# Recognizing a helical surface of Staphylococcus aureus ClpP

A protein surface that mixes hydrocarbon with polar groups poses a double problem: a partner has to cover the nonpolar side chains while compensating the polar ones for the water they lose. The target here was the ATP-dependent Clp protease proteolytic subunit (ClpP) of Staphylococcus aureus, at a largely helical site where aliphatic and aromatic residues lay among amides, hydroxyls and charges.

Target sequence: MNLIPTVIETTNRGERAYDIYSRLLKDRIIMLGSQIDDNVANSIVSQLLFLQAQDSEKDIYLYINSPGGSVTAGFAIYDTIQHIKPDVQTICIGMAASMGSFLLAAGAKGKRFALPNAEVMIHQPLGGAQGQATEIEIAANHILKTREKLNRILSERTGQSIEKIQKDTDRDNFLTAEEAKEYGLIDEVMVPETK

The 64-residue starting minibinder: MIRRYKLNLKSLRKQHKELEKDFFEYLKETGDDDEEEYKKIFKKAGKEIEKFVKEYNKKVDDEV

The predicted pose of the binder on its target:
């Protein structure tokens, strides 16, 4: 069960409660602040399509602080980002790992960011199988095809060769915000604006 | 067994209704009077969900 955060405020007129995500959504801000599962993906997909219906031209802001999760759920988000007309800016706050880093790189080119102390982690997908030899072969082929697809997309979005992506994702590979920029996962590290 | 990802329209309809409910509760709590405009936007978004899911799932079927 996923709980929707409720803000309870004490004001000079008493207590009131409202959904913080609705407040952010009004400003075209979507928060991916959790592990990625089907419920999270459906929520984010619904928000993306709502914002397109609201305005098909203004940018959408997707803030990411996520350890990753389900690859299939992550692809639902990825495919929706590529489908809709508005540009989606992606901003890593805290951590973007696994499918979280994949979605960070999925933002519109030139509009992918990380805060200075953010961490970005890339790795290959995980899998396992039990059963008769045929079932094991099917599961292994599926995870290998998934890895190939993820690597191809990361190569396109970073400019790194597929061979380099496969090498660099063989194990958990933690990058600083600046290293993620050099790698091509993001476009800029967001520093505080001077006045 | 072939595992293919399709978008679940029932789940997306549920999320859309929950998003709408939460958003109108927010408008009520903040005293925002744009209610009629947001009703139109949510109706449009519902239609876009139906269209997107149909088109997306057709592409998945065609790739098999």
């Amino acid at each position: 069960m996923n709980l929707i955060p409720t803000v309870i405020e004490t004001t000079n007129r008493g207590e009131r409660a409202y959904d913080i995500y609705s407040r952010l959504l009004k400003d075209r801000i979507i928060m991916l602040g959790s592990q990625i599962d089907d419920n999270v993906a459906n929520s984010i997909v619904s928000q993306l399509l709502f914002l397109q219906a609201q305005d098909s031209e203004k940018d959408i802001y997707l803030y990411i602080n996520s350890p990753g999760g389900s690859v299939t759920a992550g692809f639902a988000i990825y495919d929706t980002i590529q489908h809709i007309k508005p540009d989606v800016q992606t901003i890593c706050i805290g951590m973007a790992a696994s499918m979280g880093s994949f979605l960070l790189a999925a933002g519109a080119k030139g509009k992918r960011f990380a805060l200075p102390n953010a961490e970005v982690m890339i790795h290959q997908p995980l899998g396992g199988a039990q059963g008769q030899a045929t079932e094991i072969e099917i599961a292994a082929n599926h995870i290998l095809k998934t890895r190939e697809k993820l690597n191809r997309i990361l190569s396109e979005r970073t400019g790194q060769s597929i061979e380099k992506i496969q090498k660099d994702t063989d194990r958990d590979n933690f990058l600083t915000a600046e290293e993620a920029k050099e790698y091509g996962l993001i476009d800029e590290v967001m520093v505080p604006e001077t006045k | 067994m072939i595992r293919r990802y399709k978008l679940n329209l029932k789940s997306l309809r549920k999320q859309h209704k929950e998003l709408e409910k939460d958003f109108f509760e927010y408008l009520k709590e903040t005293g925002d009077d744009d209610e009629e405009e947001y009703k139109k936007i949510f109706k449009k978004a519902g239609k876009e969900i139906e269209k997107f899911v149909k088109e997306y799932n057709k592409k998945v079927d065609d790739e098999v």

Every structure and effect described here was computed from a prediction of the complex, not measured. The binder had two helices, a connecting loop and an N-terminal tail. Each candidate was made from the best design at that point, called the parent sequence.

## The first helix and its flanking loops

Candidate 1 combined L12M and Y26F, and computed binding stayed about level. Both positions lay in the binder's first helix. Methionine kept the leucine's contacts with target Asn42 and Val45 and also reached Ser46. Phenylalanine, like the tyrosine, lay against target Tyr18, Ser22 and Arg23, and it added Lys26. Losses elsewhere, including a hydrogen bond to target Gln52, may have offset these gains. Neither substitution was kept.

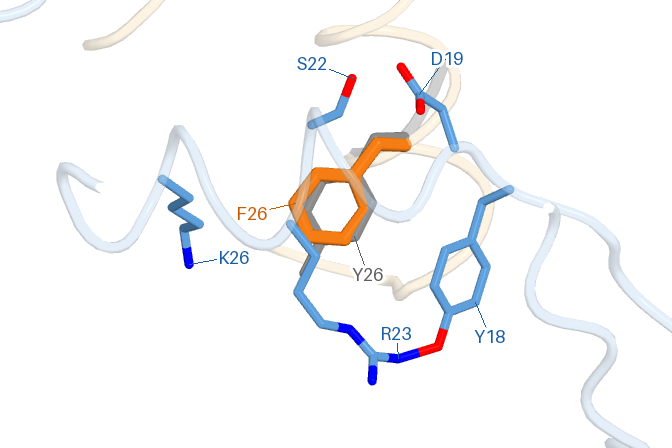
Y26F beside target Tyr18, Ser22, Arg23 and Lys26, with the old side chain in gray, the new one in orange and target residues in blue. Throughout, dashed lines are the polar contacts of just the one model drawn; some don't hold up in repeat predictions, and the text doesn't count them.

Candidate 2 paired Y26F with G31D and left the modelled interface about as good as before. The phenylalanine again added target Lys26. In the connecting loop, where glycine had made no stable contact, aspartate formed salt bridges with target Arg13 and Arg16. Such pairs compete with water and may yield little, and the parent sequence was retained.

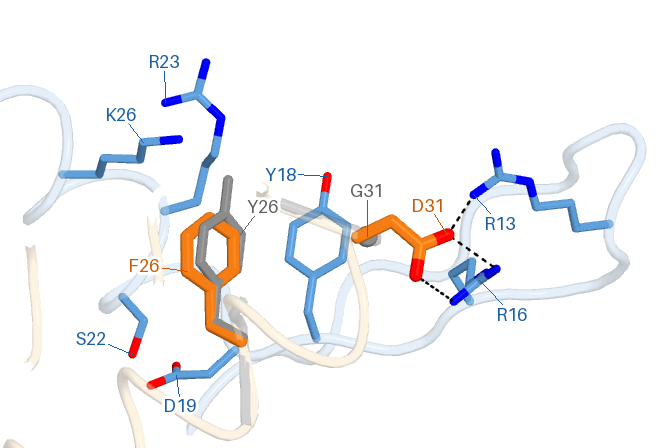
Y26F and G31D with target Arg13, Arg16, Tyr18, Ser22, Arg23 and Lys26.

With L12Q, E29Y and Y56N in candidate 3, computed binding went down sharply, and the binder could not be placed reliably. Binder Leu12 had covered target Asn42 and Val45, binder Glu29 had grazed the target strand from Arg16 to Tyr18, and binder Tyr56 had packed against and hydrogen-bonded to target Asp79. Lost packing was a plausible cause, but no substitution could be singled out.

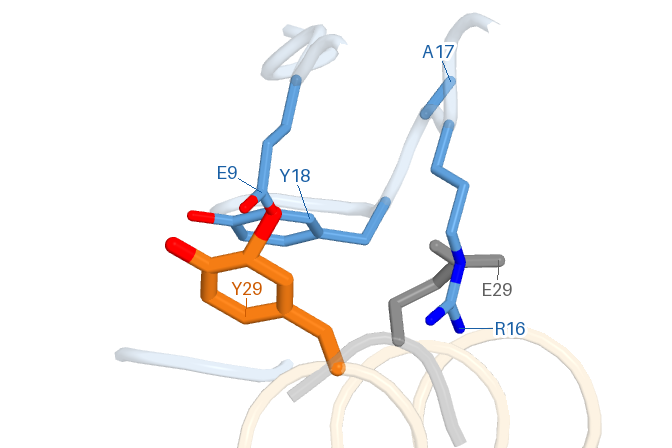
E29Y near target Arg16, Ala17 and Tyr18.

H16F alone, in candidate 4, made no appreciable difference to computed binding. The histidine had only brushed target Ser46, whereas phenylalanine rested against it. A small polar residue probably offered the ring little to bury, and the substitution was set aside.

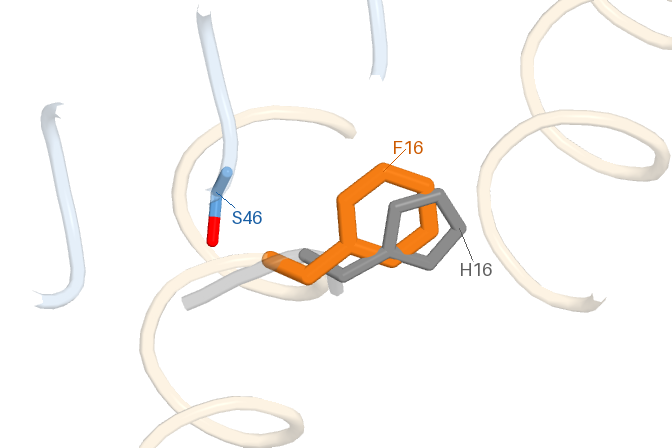
H16F beside target Ser46.

Candidate 5 carried R3L, and computed binding again held steady. The tail arginine had lacked a consistent partner, while leucine lay against target Lys145. Binder Arg4 gained a salt bridge to target Asp79 but also approached the like charge of target Lys149, perhaps cancelling the benefit. The starting design remained the parent sequence.

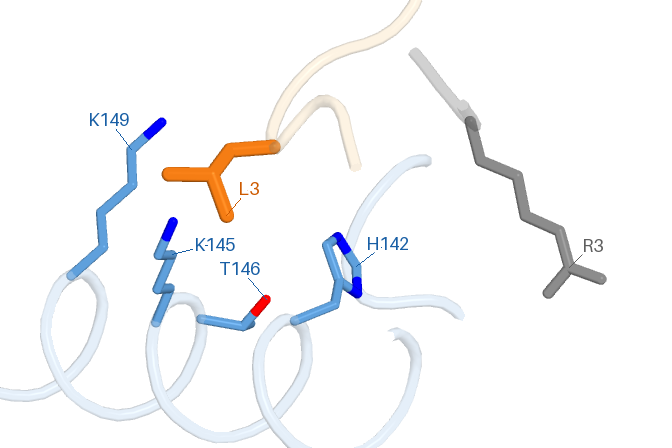
R3L near target His142, Lys145 and Lys149, with the old binder superimposed on the new pose.

## The patch around target Thr80 and His83

The modelled interface improved slightly with L7F and F52Y in candidate 6. In the tail, leucine had scarcely reached target Ala76, and the larger phenylalanine covered both Ala76 and Val45. On the second helix, tyrosine kept the old ring's packing against target Thr80 and His83, gave up Leu49 in this model, and hydrogen-bonded to the side chain and backbone of Thr80. Either substitution could have supplied the gain, and both entered the parent sequence.

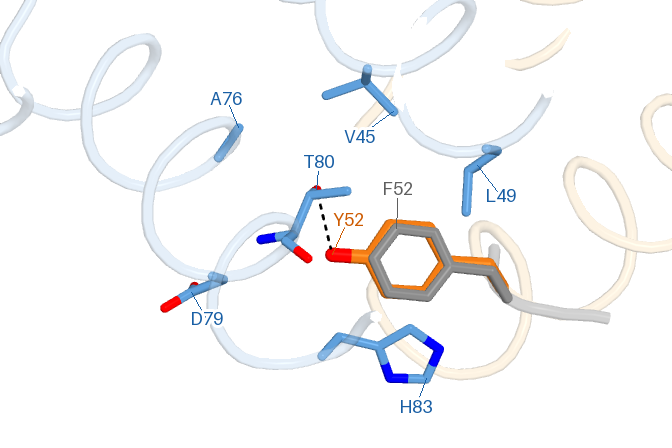
F52Y among target Val45, Leu49, Thr80 and His83.

Candidate 7 introduced Y52H, and computed binding went down steeply. Histidine still touched target Thr80 and His83, added Leu49 and kept a hydrogen bond to the Thr80 side chain, but the bond to its backbone disappeared. Far away, binder Asp22 lost its backbone hydrogen bond with target Ser22. The shorter, more polar ring may have seated the binder less well, although the contacts only partly explained so large a drop.

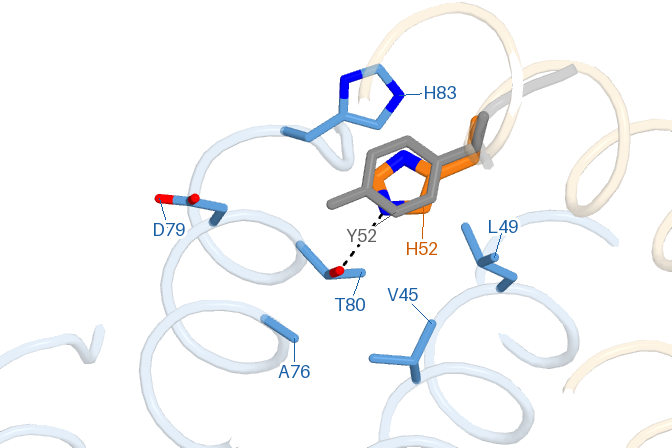
Y52H facing target Leu49, Thr80 and His83.

Y52D, in candidate 8, caused the modelled interface to deteriorate severely, and no dependable arrangement emerged. Aspartate removed the ring that had covered target Thr80 and His83, and it would presumably have brought a negative charge near target Asp79.

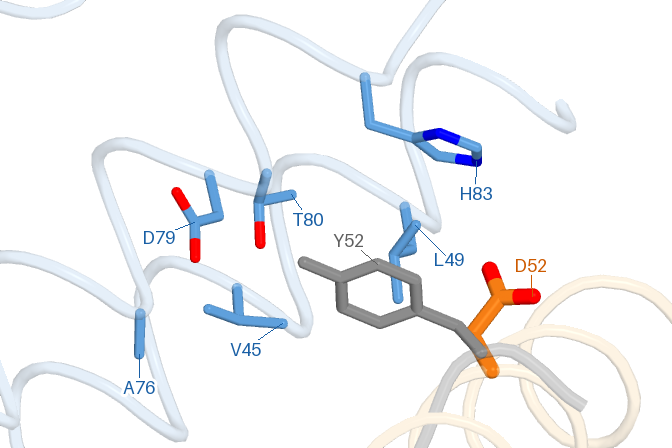
Y52D with target Asp79, Thr80 and His83.

Candidate 9, with Y52T, also sent computed binding far down and left the binder's position uncertain. Threonine retained a hydroxyl but had neither the reach nor the flat surface of tyrosine. This suggested that a hydroxyl served target Thr80 only when a long enough side chain delivered it.

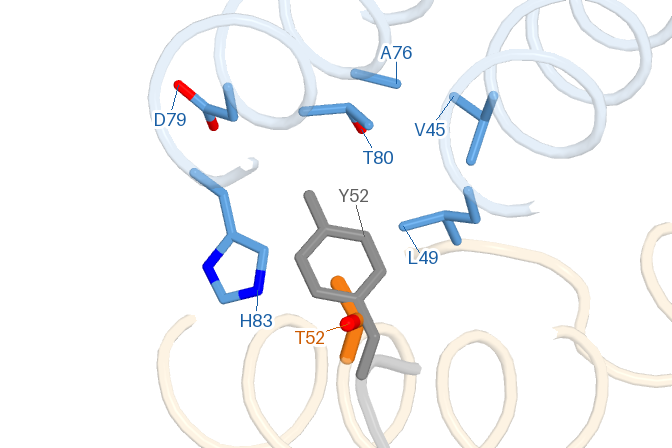
Y52T near target Leu49, Thr80 and His83.

## The aromatic contacts around target Ser22

When candidate 10 combined F23W and Y26W, the modelled interface deteriorated greatly. Binder Phe23 had rested on target Ser22 and Lys26, and binder Tyr26 had shared those partners while also covering target Tyr18 and Arg23. Two indoles a helical turn apart may have crowded this surface, but the prediction was too uncertain to show it.

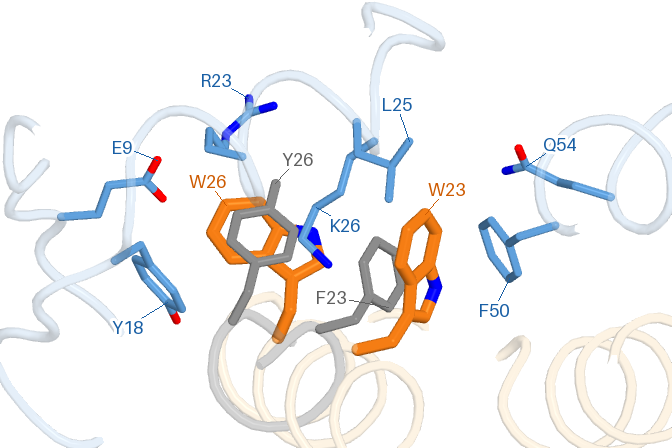
F23W and Y26W among target Tyr18, Arg23, Leu25 and Lys26.

Candidate 11 carried Y26F alone, and computed binding went up. The ring met target Tyr18, Ser22, Arg23 and Lys26 both before and after, so the contacts did not explain the gain. Removing a hydroxyl with no target partner may have made burial easier. The same substitution had brought no net benefit in candidates 1 and 2, where its companions and background differed. This time it joined the parent sequence.

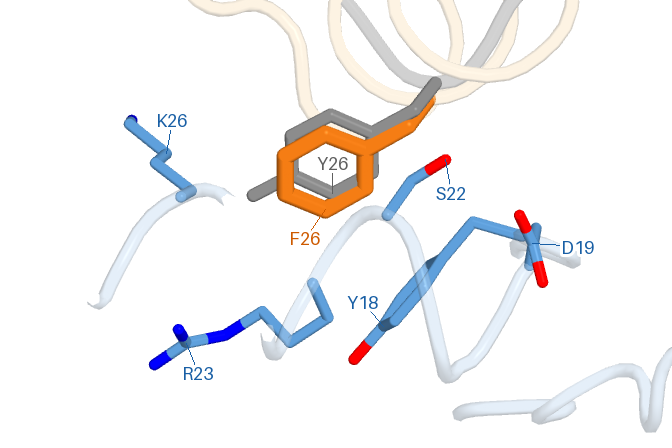
Y26F against target Tyr18, Ser22, Arg23 and Lys26.

## The central helical face and its borders

L12N and F42K together drove computed binding far down in candidate 12, for which no credible placement was found. Binder Leu12 had leaned on target Asn42, and binder Phe42 on target Phe50. Each substitution put a polar group where hydrocarbon had packed, which probably raised the cost of excluding water, though their effects could not be separated.

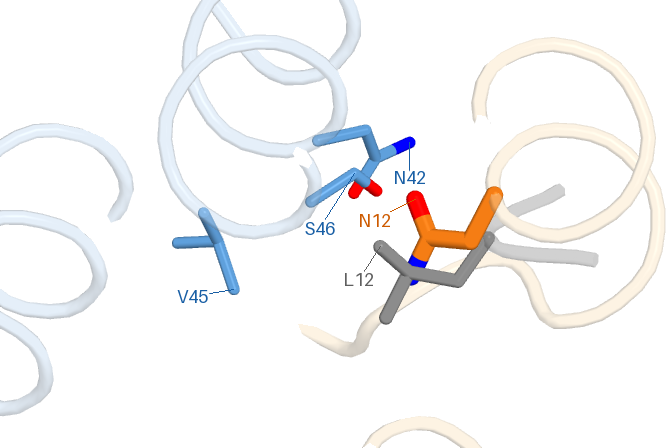
L12N beside target Asn42, Val45 and Ser46.

In candidate 13, L19S and D32Q made the modelled interface deteriorate drastically, leaving the complex ill defined. Serine was probably too small to replace the leucine against target Leu25 and Gln47, and neutral glutamine could not reproduce the loop aspartate's salt bridge to target Lys26. Either loss might have been responsible.

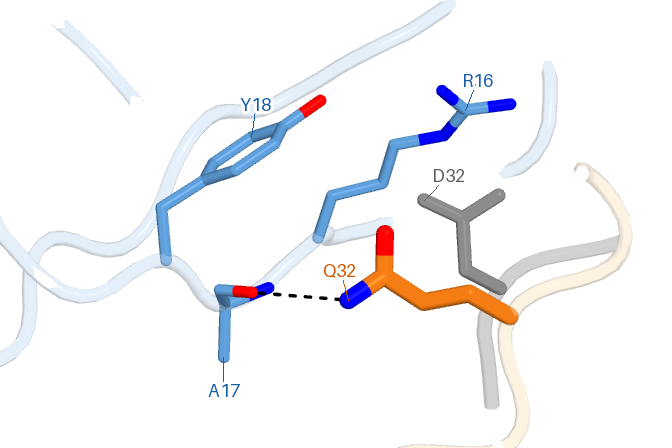
D32Q with target Arg16, Ala17 and Tyr18, the old binder overlaid on the new pose.

Candidate 14 brought together M1Q, Y5M and H16F, and the modelled interface improved. Binder positions 1 and 16 made only glancing contact before and after. At tail position 5, methionine kept target Thr72 and Ala73, gave up Ala76 and a hydrogen bond to Asn42, and reached Asp38 and Ala41. Binder Gln15 now hydrogen-bonded to target Asn42 and the backbone of Asn39. The flexible methionine may have let this region settle, but its effect was not isolated, and all three substitutions were carried forward.

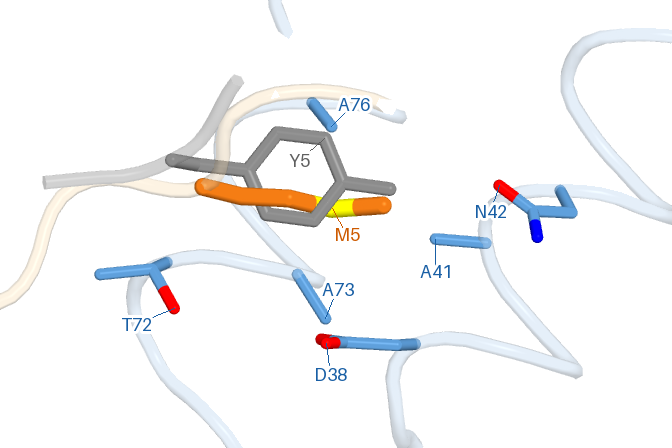
Y5M among target Asp38, Ala41, Asn42, Thr72 and Ala73.

After A45L in candidate 15, computed binding went down heavily. The second-helix alanine had sat against target Phe50, and leucine touched Leu49 as well, yet binder Met5 lost target Ala41 and Ala73. The extra bulk probably acted as a wedge between closely approaching helices, gaining local contact at the expense of overall fit.

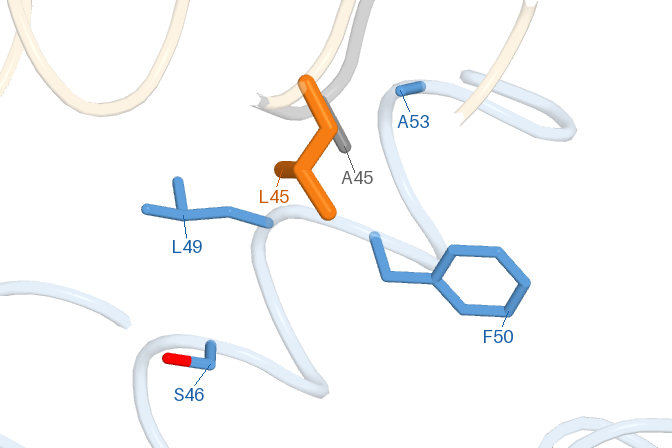
A45L against target Ser46, Leu49, Phe50 and Ala53.

Candidate 16 contained Q15L and Y52A, and its modelled interface deteriorated so far that no pose could be trusted. Leucine could not make the glutamine's hydrogen bonds to target Asn39 and Asn42. Alanine removed a tyrosine that by now lay against target Val45, Leu49, Thr80 and His83 and hydrogen-bonded to Thr80. Both losses plausibly contributed.

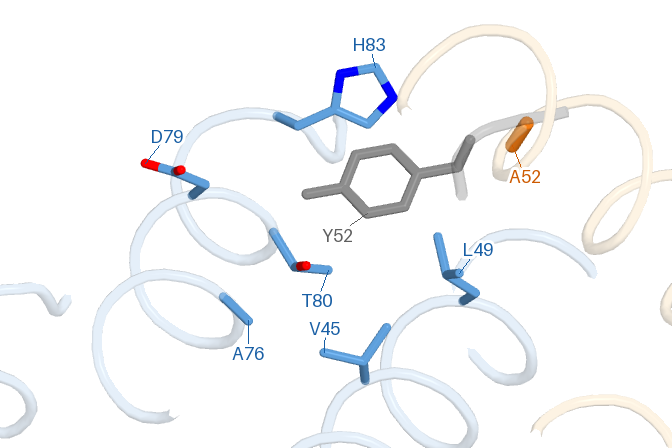
Y52A with target Val45, Leu49, Thr80 and His83.

With L19N and E29Q, computed binding went down by a wide margin in candidate 17. Asparagine made no lasting contact where leucine had met target Leu25 and Gln47. Glutamine preserved the glutamate's backbone hydrogen bond with target Arg16 but lost the packing against Ala17. Together with candidate 13, this pointed to a need for nonpolar bulk at binder position 19, although that position was never changed alone.

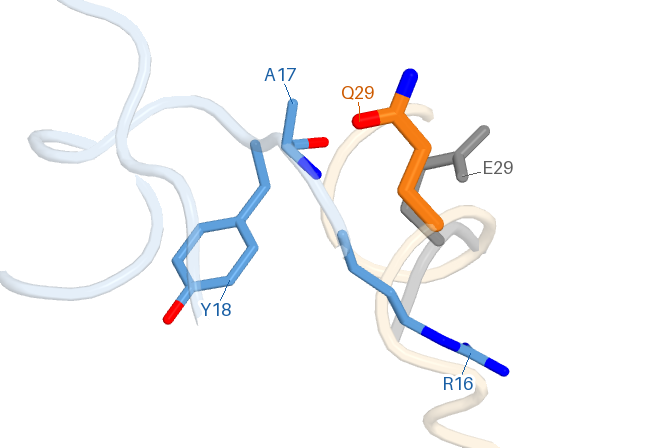
E29Q alongside target Arg16, Ala17 and Tyr18.

Candidate 18 joined F42Y to Y52H, and the modelled interface deteriorated badly, with no reliable docking geometry. The first substitution added a hydroxyl to the ring facing target Phe50, and the second shortened the side chain facing target Thr80 and His83. Because Y52H alone had been very damaging, little could be inferred about F42Y.

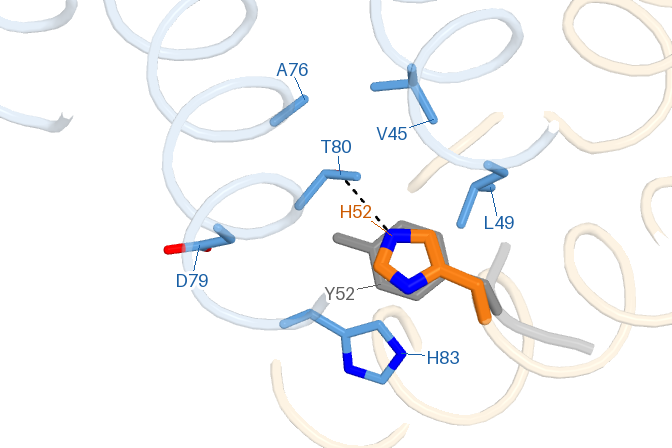
Y52H among target Val45, Leu49, Thr80 and His83.

L12I and G31D nudged computed binding up in candidate 19. Isoleucine lay against target Asn42 as leucine had, while aspartate turned the glycine's faint contact with target Arg13 into a salt bridge. Elsewhere, binder Ser11 gained a hydrogen bond to target Asn42, binder Arg4 paired with target Asp79, and binder Met5 reached target Ala76. The slight gain could not be assigned to either substitution, and both were kept.

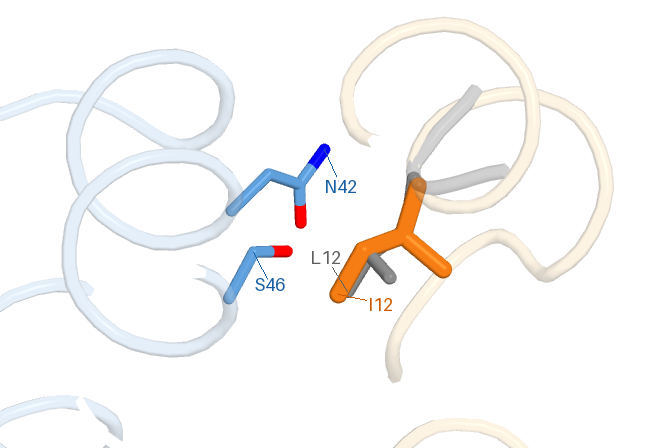
L12I beside target Asn42 and Ser46.

## The interface as a whole

Candidate 19 was the best design, with computed binding far above that of the start. It carried M1Q, Y5M, L7F, L12I, H16F, Y26F, G31D and F52Y.

Final sequence: QIRRMKFNLKSIRKQFKELEKDFFEFLKETDDDDEEEYKKIFKKAGKEIEKYVKEYNKKVDDEV

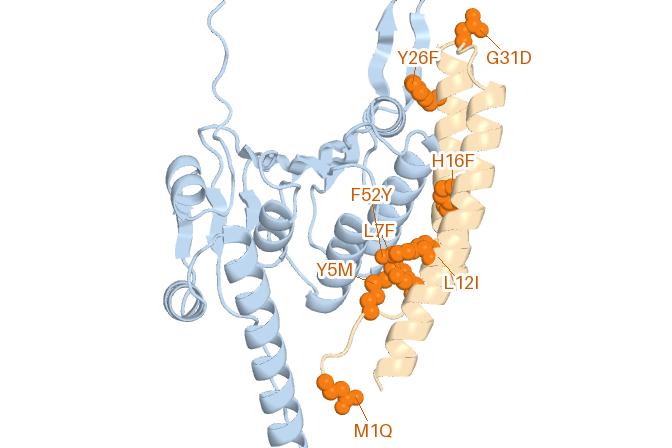
The whole final complex, with the target in pale blue, the binder in pale orange and the side chains that differ from the start as orange spheres.

The predictions favored a closely fitted nonpolar center. On the binder this meant leucine at 19 against target Leu25 and Gln47, and phenylalanine at 42 with a small alanine at 45 against target Phe50. Binder position 12, facing target Asn42, accepted leucine, methionine or isoleucine. The clearest preference was for tyrosine at binder position 52, whose ring covered the patch at target Thr80 and His83 while its hydroxyl could bond to Thr80. Phenylalanine was workable there, whereas histidine, aspartate and threonine were strongly disfavored.

Around this center, the favored binder had phenylalanines at 23 and 26 over target Ser22 and Lys26, nonpolar tail residues at 5 and 7 near target Ala76, and hydrogen-bonding side chains at 15 and 56 for target Asn42 and Asp79, respectively. Its loop aspartates at 31 and 32 met target Arg13 and Lys26. Apart from binder Phe26, these outer preferences rested on combined substitutions and were less certain.

The predictions argued against shortening binder residue 52 or enlarging residue 45 and, more tentatively, against polar residues at 12 and 19, a charge at 42, and paired tryptophans at 23 and 26. They favored side chains sized to the available space, with polar groups placed where the target could answer them.